Engineer: The target is the cupin fold metalloprotein WbuC, a cupin domain-containing protein from Bacteroidales.

Target sequence: MMKLITEELLDSVTRQAKESPRLRMNYNFHTTMDAPIHRLLNALEPGTYLPPHRHTDKEETYLVLRGSLLVFFYDEEGNAIEKAHLNPVEGKYGLEIPPYTWHSIIALESGTAIFEIKKGPYQPLSPQDLASWAPVASDKEGVEAFMKRMLEL

Starting minibinder: SWTLDDLKLLAQILEVSSDEMDPKEQKAADKMWEKLLSAIEEADAGNSEAVREIARALDEVYGPPSEEGLETFTERFFDDDDAGFSLLNLLGI

Co-folded model of the target and the binder:
């Protein structure tokens, strides 16, 4: 049976994101974590903090289905070296993140939703793939300052 | 034993790793994540009781801290009938 990606599906995932303590929620099309290709929706609300991180042996493709998203790449010291503003209404639909690339995101609008593609199987995140220069989520003032600085770039 | 800095790292690992999990696993990870954040916040404010409670549970389930233990934390947390369930049960969450 055909599975449609519709406003109703996106609204359902967005509703769950708004109720999540992380302010984001995924919807996986793959049925097991060892699937060779992972495809998922990700609903992101303003205020979500995704700690900067990298993936070691896979690319990630983002396609923004609605809303507005900033994506930043960083060097090893936490300096922003690339920035993309993705908004499908403006014809800026997505990007690819190379392996070993420090990155983070900022959702600019309520209802922001993306489609992600990456290879499987799932591989656990290693501690060295979390950015040591980034604030931990419990440091609410640090997170706020980090997010504000990124928004002003 | 598991330190405050270790717990901060585990909280980040859980937060990022849960983004790829099914809703049931995310709910378990979110319970642990919120417990970690609350304990860390209390410890930064001068009360380490919750951090010590979590450290004891981690020691029982994962053993003493190690580089290998940190690297395999998420794999074991999300594995069926394993570390994640044991931690939540020990912490009453």

All structures and outcomes here are computed predictions, not experimental measurements. What do the binder edits Q12L and E15Y do together?

Analyst: They are predicted to weaken binding. In the binder's first helix, L12 touches target L130 and V136, as Q12 does. Y15 reaches more of the target and hydrogen bonds to its R24 and the backbone of its Y49, but gives up E15's salt bridge to R24. That loss may outweigh the added contact, though the edits' effects cannot be separated.

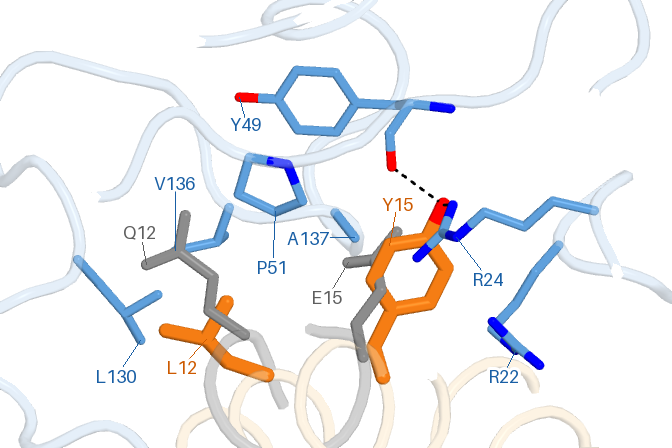
E15Y and Q12L near target R24, Y49, L130 and V136, with old side chains gray, new ones orange and target residues blue. The close-ups each come from a single predicted structure, whose polar contacts are dashed; the text counts only contacts that most of the models share.

Engineer: The starting design remains the incumbent, then. What about E20N?

Analyst: Predicted binding weakens. The asparagine keeps the backbone hydrogen bond to target N28 and still rests against target Y122, but the salt bridge to target K118 becomes a hydrogen bond. That lysine appears to prefer a charged partner.

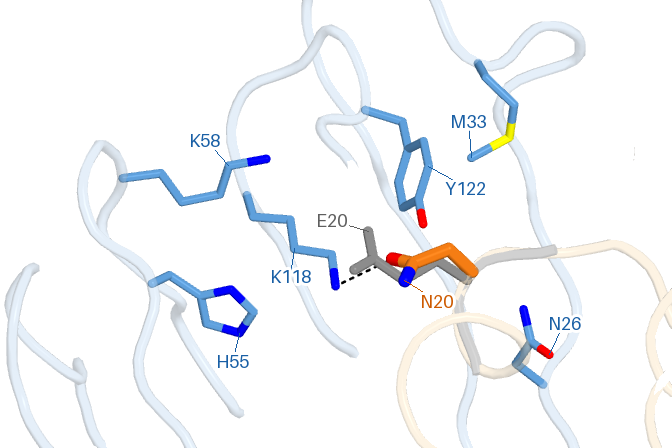
E20N with target K58, K118 and Y122.

Engineer: And D19N, next door?

Analyst: This edit is predicted to weaken binding greatly. Binder D19 forms salt bridges with target R22 and R24, whereas asparagine offers them only hydrogen bonds. The side chains are nearly the same size, so the negative charge between these arginines is probably what matters.

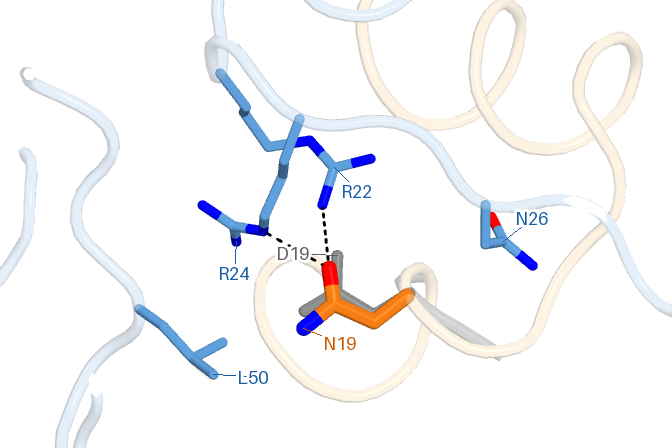
D19N beside target R22, R24 and N26.

Engineer: How does D30N fare, in the second helix?

Analyst: Weaker binding is predicted. The residue still lies against target P21, but its salt bridge to target R22 becomes a hydrogen bond. Charge again seems useful, although the penalty is smaller than at binder position 19.

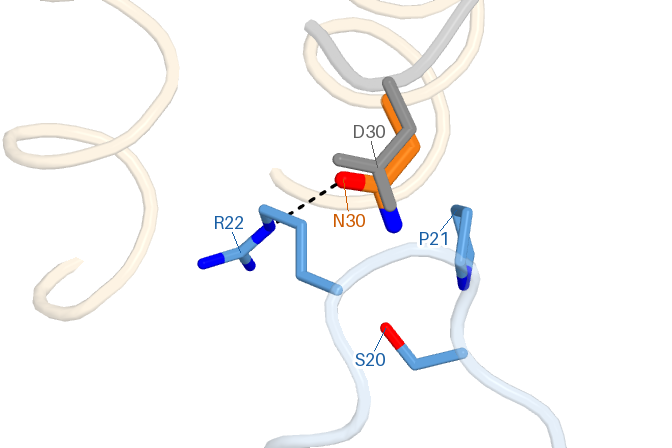
D30N next to target S20, P21 and R22.

Engineer: What happens with Q12T plus E20N?

Analyst: Predicted binding is about unchanged, so the incumbent stays. Binder N20 again lacks the salt bridge to target K118, while T12 keeps target L130 and trades V136 for P51. Since E20N alone is unfavorable, the threonine may be compensating.

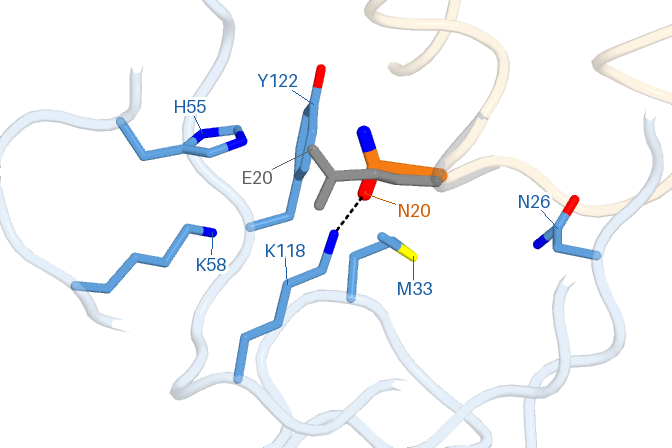
E20N among target N26, K118 and Y122.

Engineer: What about L9P with E20D?

Analyst: The pair is predicted to weaken binding. Proline loses L9's contact with target P127 and may also distort the first helix. Binder D20 retains the salt bridge to target K118 and gains a hydrogen bond to target N42, but sits near the like charge of target E116. Either edit could be responsible.

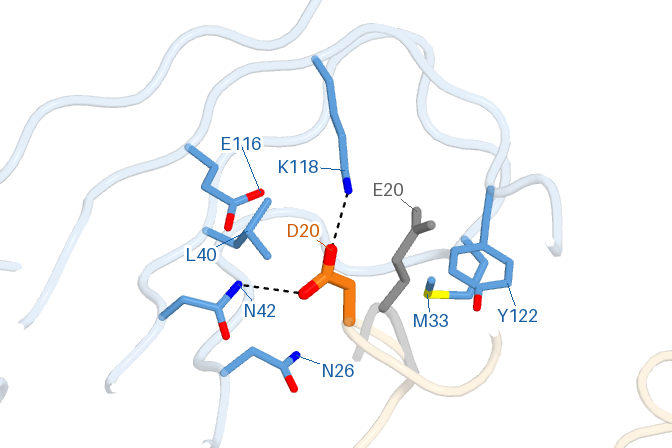
E20D with target L40, N42, E116 and K118.

Engineer: And a design carrying Q12Y and E15K?

Analyst: It is predicted to weaken binding sharply. The binder cannot be placed reliably on the target, so its new contacts are unknown. A lysine replacing the glutamate that pairs with target R24 could be repelled, and tyrosine may be too bulky at position 12, but both explanations are inferences.

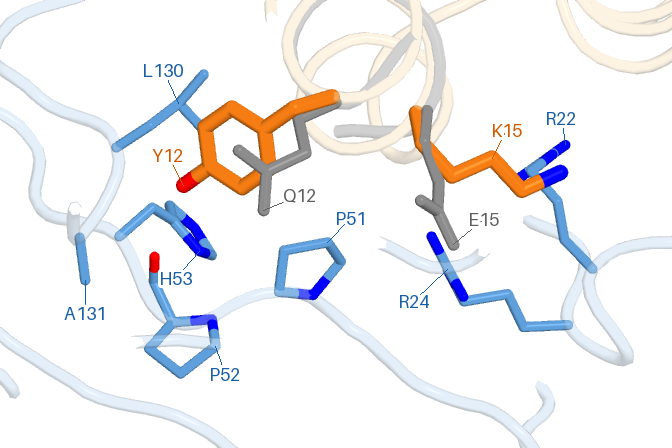
Q12Y and E15K laid onto the earlier design's pose, near target R22, R24, P51 and L130.

Engineer: How do M21F and E75P compare with the incumbent?

Analyst: They weaken predicted binding. In the binder's loop, F21 keeps target Y122 and adds M33. In the fourth helix, proline loses E75's glancing contact with target P124. The salt bridge from binder E15 to target R24 also disappears, which may contribute, but neither edit can be singled out.

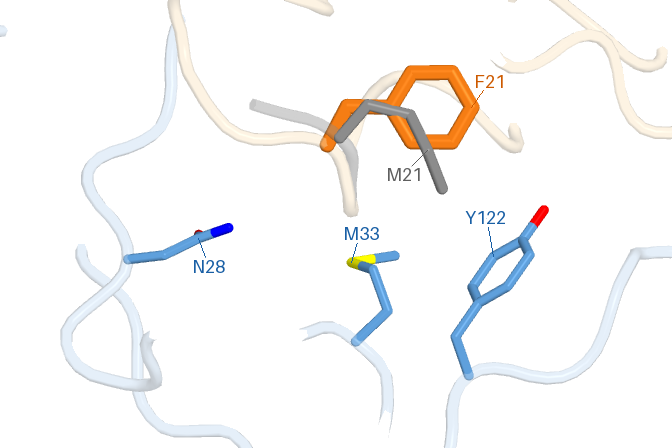
M21F near target N28, M33 and Y122.

Engineer: What does Q12T do by itself?

Analyst: It is predicted to strengthen binding, and this design becomes the incumbent. Glutamine lies against target L130 and V136, whereas threonine meets P51 and L130. Its short, branched side chain may fit that nonpolar patch better, consistent with its apparent offsetting of E20N.

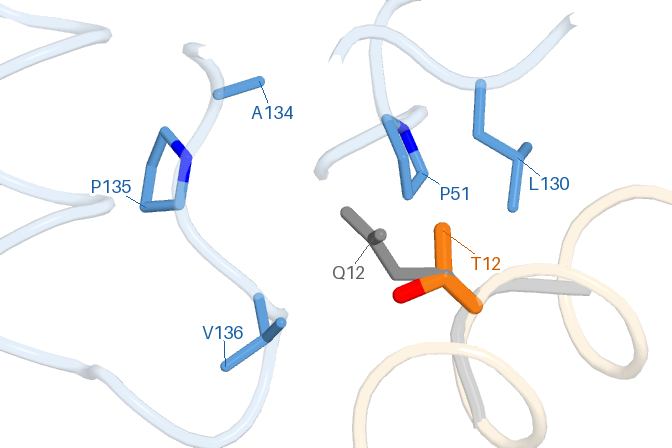
Q12T beside target P51, L130 and V136.

Engineer: With T12 carried forward, what about V16H and Q26N?

Analyst: Much weaker binding is predicted. Binder V16 nestles against target P51, H53 and L125; histidine gains a hydrogen bond to H53 but loses P51. Shortening binder Q26 preserves its hydrogen bond to target N26 but removes the one to R22. Binder K8 and I13 also lose contact with target V136 and P127, respectively. Crowding at 16 and shorter reach at 26 could both play a part.

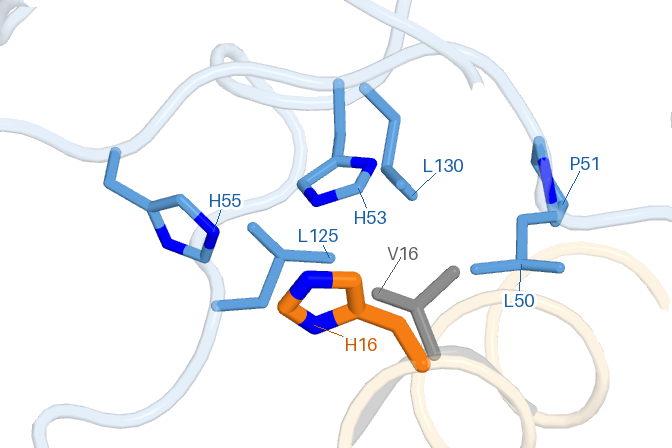
V16H among target P51, H53, H55 and L125.

Engineer: And W33F?

Analyst: Binding is predicted to weaken. Phenylalanine keeps tryptophan's contacts with target P21 and R22 and even adds A137. Elsewhere, binder T12 and E15 gain contacts while K8, I13 and L37 lose some. These mixed changes do not clearly explain the result.

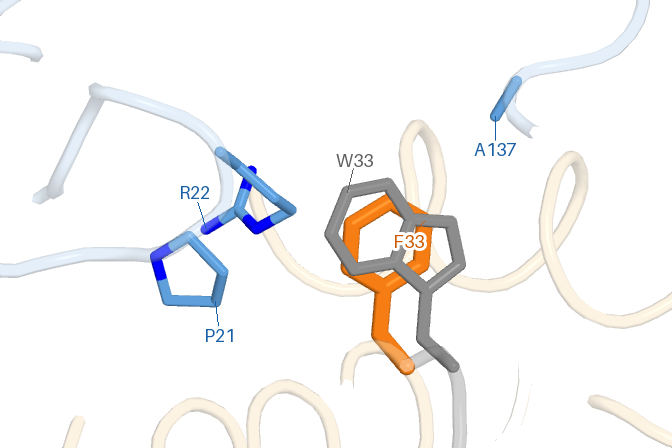
W33F with target P21, R22 and A137.

Engineer: What is the effect of E34A?

Analyst: The prediction is weaker binding. Binder E34 leans on target P21, and alanine appears too short to reach it. A glutamate can evidently be useful without a salt bridge, perhaps through its nonpolar stem.

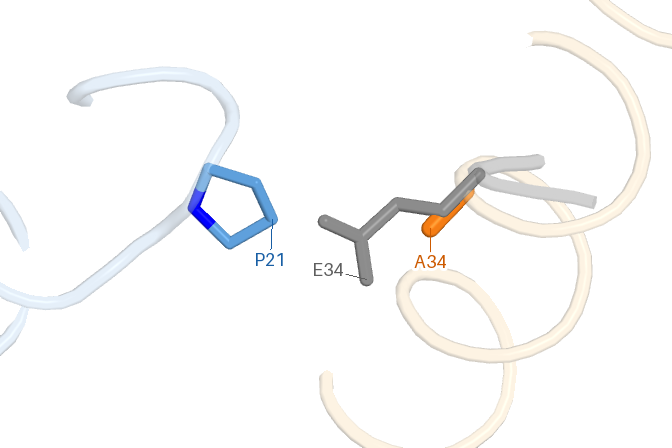
E34A beside target P21.

Engineer: How about I13L together with L37N?

Analyst: These edits are predicted to strengthen binding, and both join T12 in the incumbent. Binder L13 keeps target P127 and L130 and also reaches L125. N37 stays against target S138 but leaves A137, which binder W33 now touches, and binder E75 settles against target P124. Leucine's different branching may suit the nonpolar patch, but the gain belongs to the pair.

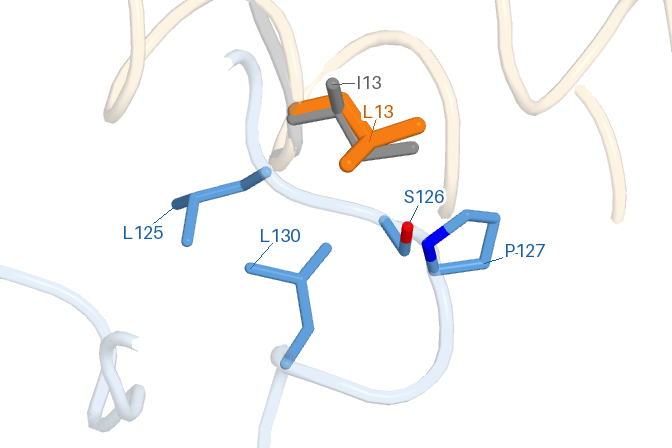
I13L near target L125, P127 and L130.

Engineer: On that design, what does S17L do?

Analyst: It is predicted to weaken binding. Serine's hydrogen bond to target Y122 gives way to a nonpolar contact with the same residue, suggesting that a small polar group suits this spot better.

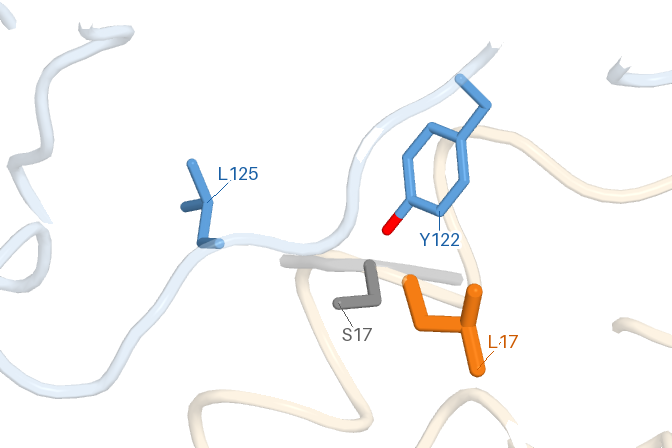
S17L next to target Y122 and L125.

Engineer: And E20N combined with D30E?

Analyst: Predicted binding weakens. Binder N20 loses the salt bridge to target K118 and the contact with Y122. E30 keeps its charge, yet hydrogen bonds to target S20 instead of pairing with R22, and binder Q26 also lets go of that arginine. E20N is unfavorable alone, so the share due to D30E is unclear.

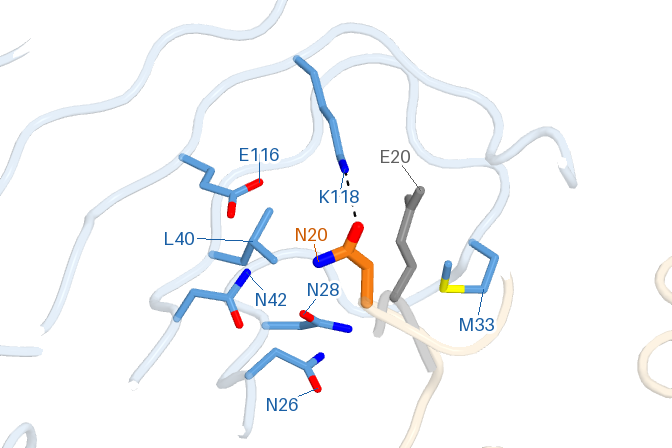
E20N with target N26, N28, E116 and K118.

Engineer: What if D30E comes with E71A?

Analyst: That combination is also predicted to weaken binding. Binder E30 touches target P21 but again misses the salt bridge to R22, perhaps because the longer side chain misplaces the charge. A71 only grazes target P127, where E71 rests against it. Either loss could matter.

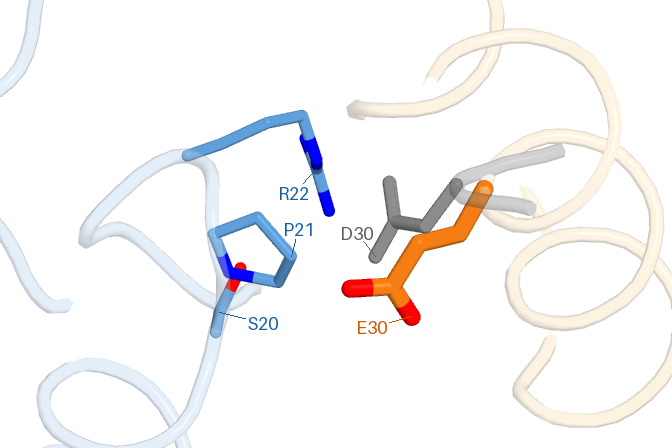
D30E near target S20, P21 and R22.

Engineer: Which design is best overall?

Analyst: The incumbent carrying Q12T, I13L and L37N, which together are predicted to strengthen binding greatly over the start, with a confidently modelled interface.

Final sequence: SWTLDDLKLLATLLEVSSDEMDPKEQKAADKMWEKLNSAIEEADAGNSEAVREIARALDEVYGPPSEEGLETFTERFFDDDDAGFSLLNLLGI

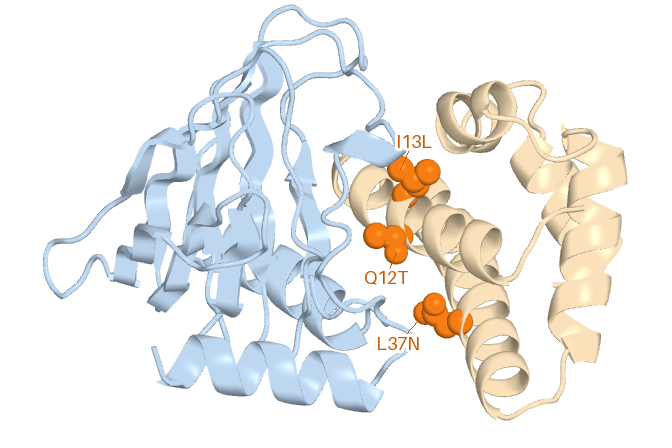
The whole final complex, with the target pale blue, the binder pale orange and the side chains that differ from the start as orange spheres.

Engineer: What does this target want from a binder?

Analyst: The predictions favor well-placed acids facing the target's basic residues. Binder D19, against target R22 and R24, is the clearest case, followed by E20 against K118 and D30 against R22. Binder E15 against target R24 fits the pattern, though its evidence comes from paired edits.

They also favor modestly sized side chains on the target's nonpolar patch of P51, L125, P127 and L130: threonine at binder position 12 and, less certainly, leucine at 13 and valine at 16. Elsewhere on the binder, they prefer serine at 17 to hydrogen bond with target Y122, and tryptophan at 33 and glutamate at 34 to cover target P21. Asparagine at 37 is favored in company with L13.

The predictions argue against neutralizing those acids, shrinking binder residues 33 or 34, or making 17 hydrophobic. Paired edits also suggest avoiding a positive charge at 15, a different acid length at 20 or 30, bulky rings at 12 or 16, and prolines in the contacting helices. Extra contacts alone do not ensure stronger predicted binding, especially when a salt bridge is lost in exchange.